The target is a DUF309 domain-containing protein from Archaea.

Target sequence: MAPLGMSDDELWRAALRHHNACDYHEAHELFEDLWLELGNRADKDIVQALAQADALAVHLETGNLRAAQRLMRQLPQLAAALPDAWRGAELRPLREWVGTVGATIPPQGDVPPAERRPPPSIGERSG

Starting minibinder: MSRAARLLEEARAAVPFARGRPRRLLRVVIREIEGDEDPDEEVESYTPSRLLRIERIVREARERRRAA

Predicted complex (target, then binder):
Amino acid sequence: MAPLGMSDDELWRAALRHHNACDYHEAHELFEDLWLELGNRADKDIVQALAQADALAVHLETGNLRAAQRLMRQLPQLAAALPDAWRGAELRPLREWVGTVGATIPPQGDVPPAERRPPPSIGERSG
Amino acid sequence: MSRAARLLEEARAAVPFARGRPRRLLRVVIREIEGDEDPDEEVESYTPSRLLRIERIVREARERRRAA
């Protein structure tokens, strides 16, 4: 759990920082913490997609194909609904990564995914 | 008793003694296990850090229960 008293904005910035440092375990926990704090369903769905994308990154790193397959029951729909930008961050590259990598994960069985590259960094929206 | 059944029992017992975000996470975990047709596979799909976090929350709730 993130430290007591962190605002939503502080959780958001910390989660992005860890994601961009390729610390997907910590980023996953921070996005989940933010998801638990938010009250708005649309915002919760955005953050849930980010938390699950980082969980997918963890499972691909560790070779846990079954866990990745279970994420693919919800993650494609959540990721497809991501806006191009949210809270000042560009999300289209992550949406595209989930679609690309996810398409190579068989829905069941032991065949490894054909694509295993890590997720892209989440960049600041220019302007 | 299966792993999911044990976790469900532990989470349910912990909820009354958990607060804030920890309590909300326990409720999410309970819903995930109760709502899944294959709850053992669902629990096996948690990241290692999520499992450790759940175990810590359950332990802290037990400590609060004993102190009450």

All structures and changes in binding described here are computed predictions, not measurements.

Predicted affinity for D36S+T47R: a large decline from the incumbent, the best design so far, which here is the starting binder. Binder D36, in a loop, forms salt bridges with target R70 and R73, while T47, in the loop before helix 4, rests against target H28 and A55. The mutant has no reliable docked structure. Serine gives up the negative charge and arginine puts a long, charged chain into a probably tight space, so either change could be responsible.

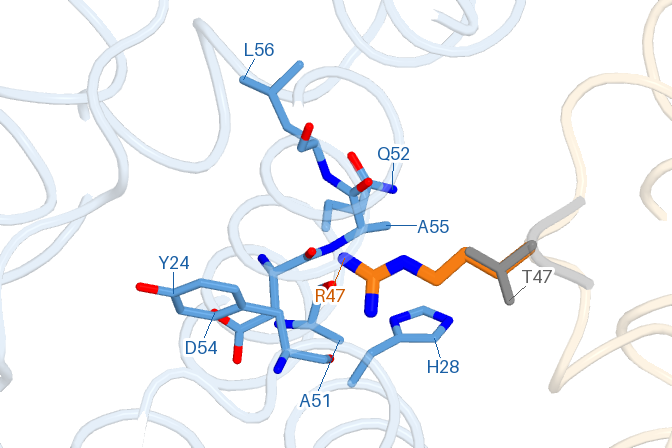
T47R laid onto the earlier design's pose near target H28, A51, Q52 and A55, with the old side chain gray, the new one orange and target residues blue. Here and below, any dashes link polar atoms that lie close in one sampled model; only those that persist from model to model count as bonds in the text.

For the binder in complex with the target, E41D is predicted to be a strongly affinity-reducing change. E41, on binder helix 3, lies against target R70. The shorter aspartate contacts and forms salt bridges with both target R66 and R70, but binder D36 and E42 lose their pairing with target R73. The new charge pairs apparently do not make up for the disturbance around them.

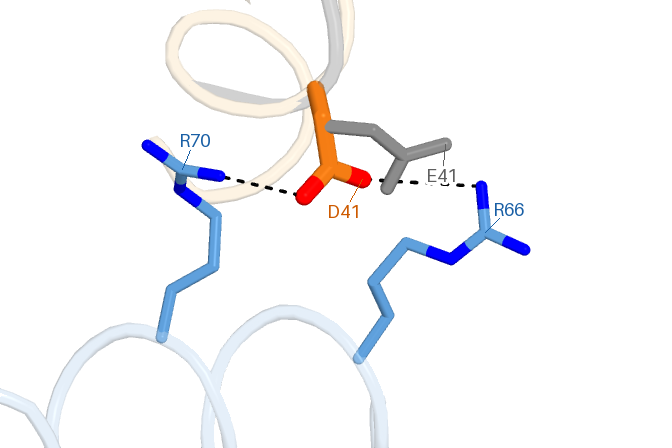
E41D with target R66 and R70.

E42L+A68Q vs. the incumbent: stronger in the prediction, and both changes are carried forward. On binder helix 3, E42 pairs with target R70 and R73, whereas leucine lies against R70. Binder E41 switches from packing against R70 to salt bridges with R70 and R73, and binder D36 lets go of R73. Position 68, the binder's C-terminus, makes no lasting target contact as either residue. Leucine may suit the nonpolar stretch of the arginine side chain while E41 supplies the charge, but neither change is tested alone.

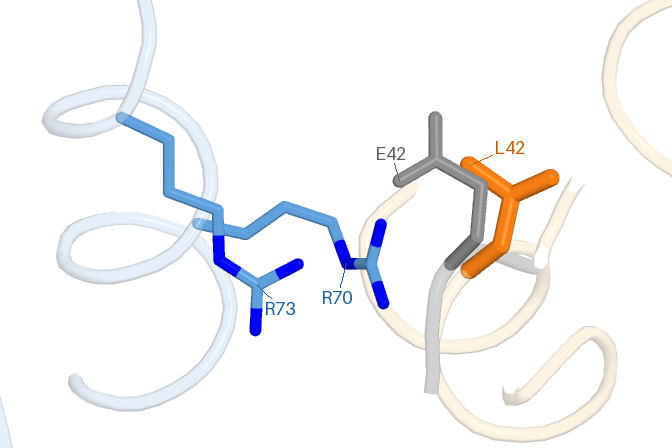
E42L with target R70 and R73.

In silico, the T47S mutant's affinity falls far below the incumbent's. The binder's threonine sits against target A55 and V58, and with serine the complex cannot be modelled with confidence. Serine keeps the hydroxyl and lacks only the methyl group, which suggests that nonpolar contact with this patch is what matters.

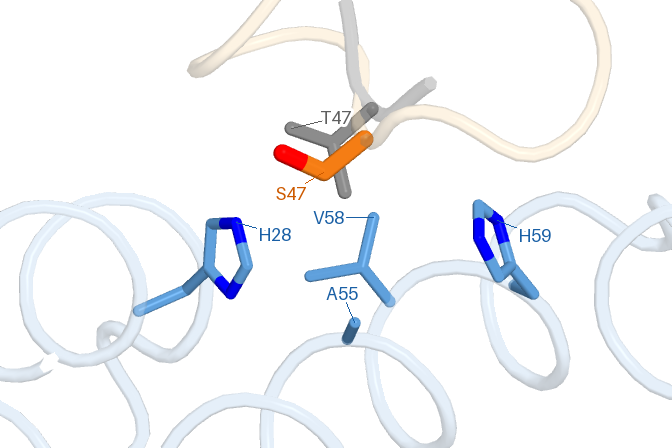
T47S with target H28, A55, V58 and H59.

Predicted affinity for R50D: a steep drop from the incumbent. R50, on binder helix 4, forms a salt bridge with target E32, and the mutant has no dependable binding pose. The likely cause is the charge reversal, which removes the pairing and brings a carboxylate toward an acidic part of the target.

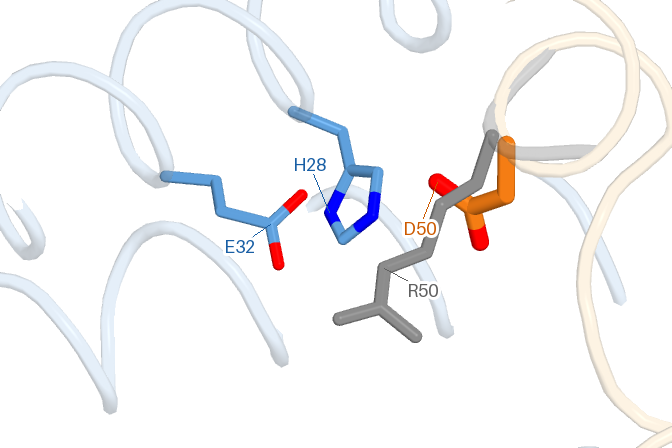
R50D laid onto the earlier design's pose, with target H28 and E32.

In the modelled complex, L25M is a change that greatly reduces affinity. Position 25, on binder helix 2, touches target L36 as either leucine or methionine, while binder S49 loses its contact with target H25. Branched leucine may fit better than the more flexible methionine, but the contacts do little to explain so large a loss.

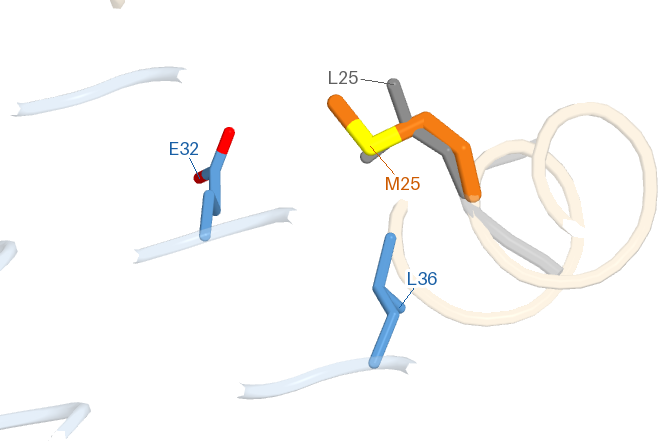
L25M with target E32 and L36.

S45I vs. the incumbent: predicted to be much weaker. S45, on binder helix 3, lies against target A67 and hydrogen-bonds through the backbone with target H59. No convincing pose emerges with isoleucine. A backbone hydrogen bond needs the chains to approach closely, and a bulky, branched side chain probably holds them apart.

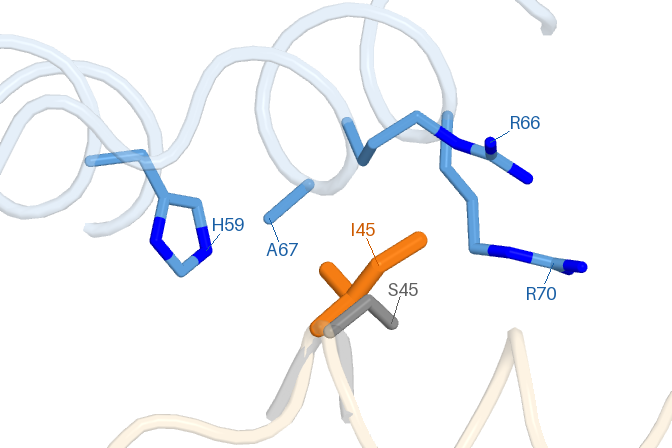
S45I laid onto the earlier design's pose, with target H59, R66, A67 and R70.

In silico, the E55K mutant's affinity improves on the incumbent's, and the change is kept. Neither glutamate nor lysine at this position on binder helix 4 holds a contact with the target, so contacts do not explain the gain. One possibility is a longer-range electrostatic benefit, since the target is acidic overall.

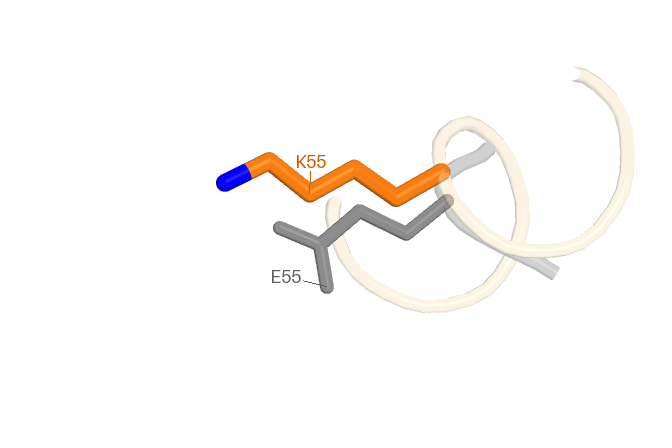
E55K, with no target residue close enough to be drawn.

Predicted affinity for R24Q: a decline from the incumbent. R24, on binder helix 2, forms a salt bridge with target E37. Glutamine instead hydrogen-bonds to the backbone of target L36, and the neighbouring binder L25 loses its packing against that leucine. A neutral hydrogen bond seems an incomplete replacement for the charge pair and the nonpolar contact.

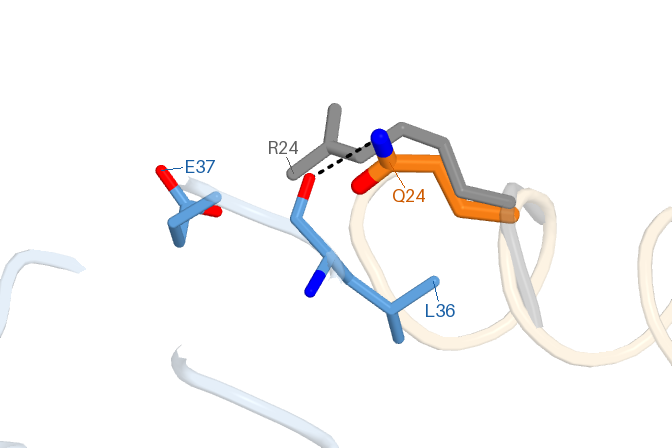
R24Q with target L36 and E37.

For the binder bound to the target, P48F is computed to lower affinity sharply. P48, at the start of binder helix 4, packs against target H25, which phenylalanine only grazes. Binder T47 also loses contact with target H28. Hydrogen bonds appear from binder R24 to the target L36 backbone and from binder S49 to target H25, but do not compensate. Proline's compact, rigid ring may both fit the histidine and hold the preceding loop in place.

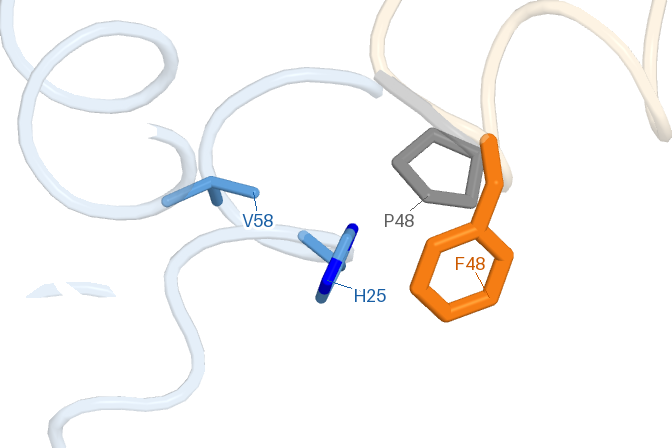
P48F with target H25 and V58.

T47N vs. the incumbent: far weaker by prediction. The binder's threonine touches target H28, A55 and V58, and asparagine keeps only H28, although binder R24 gains a hydrogen bond to the target L36 backbone. As with serine, a more polar side chain seems poorly matched to the nonpolar alanine and valine.

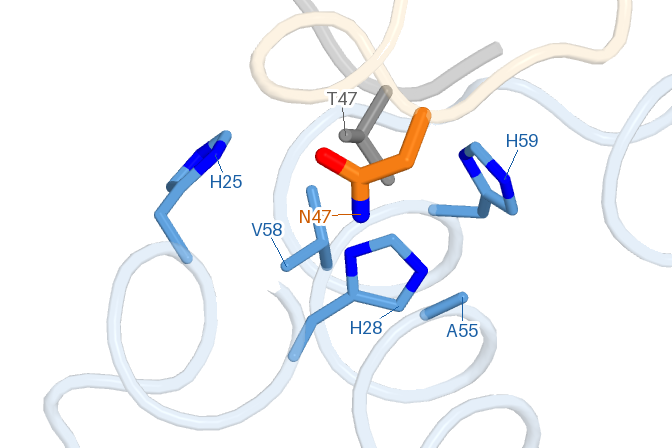
T47N with target H25, H28, A55, V58 and H59.

In silico, the D36T mutant's affinity declines heavily relative to the incumbent. Binder D36 forms a salt bridge with target R70, and with threonine the binder cannot be placed reliably. The loop probably needs its negative charge. This also makes D36S a plausible contributor to the loss seen with D36S+T47R.

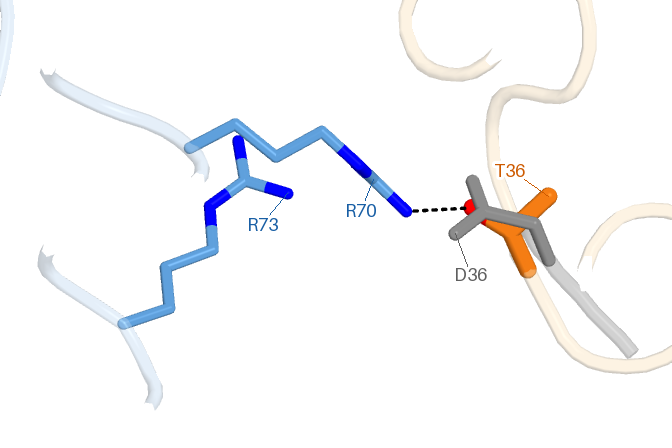
D36T with target R70 and R73.

Predicted affinity for E44Q: no real departure from the incumbent, which stays in place. Position 44, on binder helix 3, only brushes target N64 with either side chain. Binder S49 gains a hydrogen bond to target H25, with no evident benefit. The charge at this peripheral position appears to matter little.

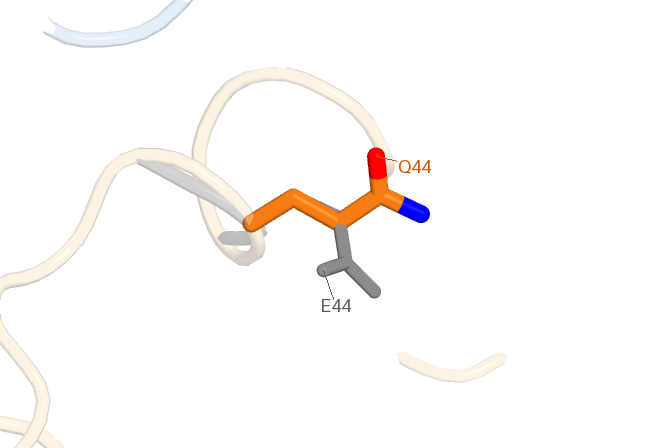
E44Q, with no target residue close enough to be drawn.

For the modelled complex, L42E+T47K is a strongly affinity-reducing pair of changes. Binder L42 lies against target R70 and T47 against target H28, A55 and V58, whereas the mutant has no trustworthy pose. The starting binder docks with glutamate at 42, so a charged lysine on the partly nonpolar patch is the likelier cause, though the two changes are not separated.

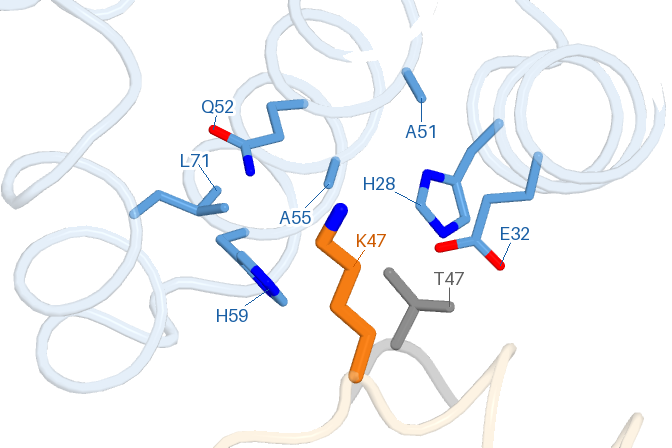
T47K with nearby target residues, including H28, E32, A55 and H59.

R56F vs. the incumbent: much weaker as computed. R56, on binder helix 4, makes only glancing contact with target M1, and phenylalanine has no persistent target contact. Binder R24 gains a hydrogen bond to the target L36 backbone. These small shifts do not account for the outcome. Losing positive charge near an acidic target may contribute, which would agree with E55K.

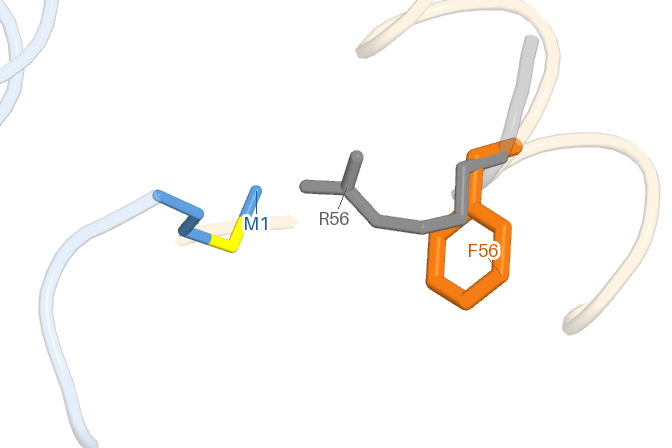
R56F with target M1.

In silico, the T47I mutant's affinity rises above the incumbent's, and the change is kept. Isoleucine retains the binder threonine's contacts with target H28, A55 and V58 and also reaches target H25 and H59. Binder L25 now packs against target E32, and binder R50 shifts its packing from target E32 to H28 while still forming a salt bridge with E32. Isoleucine is branched like threonine but larger and wholly nonpolar, so it probably fills the pocket better. That reading fits the losses with serine and asparagine, and with the mutants carrying arginine or lysine here.

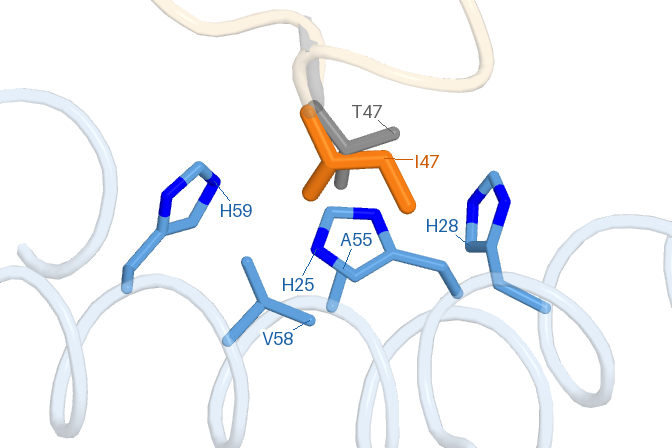
T47I with target H25, H28, A55, V58 and H59.

The best design overall carries E42L+T47I+E55K+A68Q. It is predicted to bind far better than the starting binder, and its interface is modelled with confidence.

Final minibinder: MSRAARLLEEARAAVPFARGRPRRLLRVVIREIEGDEDPDELVESYIPSRLLRIKRIVREARERRRAQ

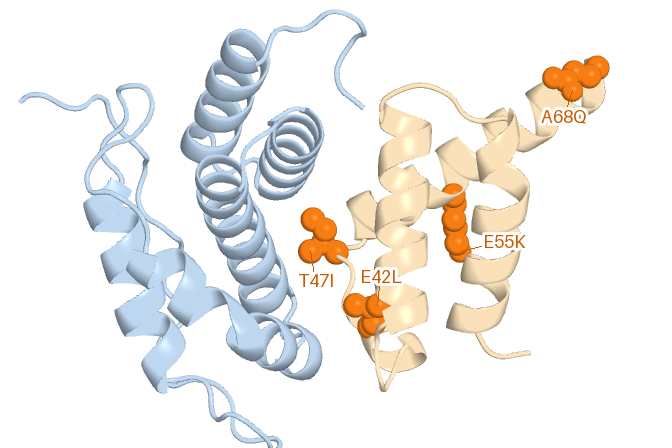
The whole final complex, with the target pale blue, the binder pale orange and the side chains that differ from the start as orange spheres.

For this target, the predictions favor a branched, nonpolar side chain at binder position 47, in the pocket formed by target H25, H28, A55, V58 and H59. Isoleucine does best of those tried, and more polar or charged residues fare badly. On either side they favor compact binder residues, with S45 close to target H59 and A67, and P48 against target H25. Larger hydrophobic side chains at those positions are best avoided.

Around the pocket, the predictions favor matching charges. The target's acidic stretch of E29, E32, D33 and E37 is met by binder R21, R24, R50 and R53, of which R24 and R50 lose predicted affinity when replaced and the others are untested. Binder L25 against target L36 is preferred to methionine, with P22 and V28 adding untested contacts to target M1 and W35. Target R70 and R73 call for acidic partners, specifically aspartate at binder 36 and glutamate at 41, with leucine at 42 supported only alongside A68Q. At the margins, binder position 44 tolerates glutamine, while K55 and R56 are favored despite little or no direct contact. An extra salt bridge or hydrogen bond is no guarantee of better predicted binding, especially when it comes at the cost of neighbouring contacts.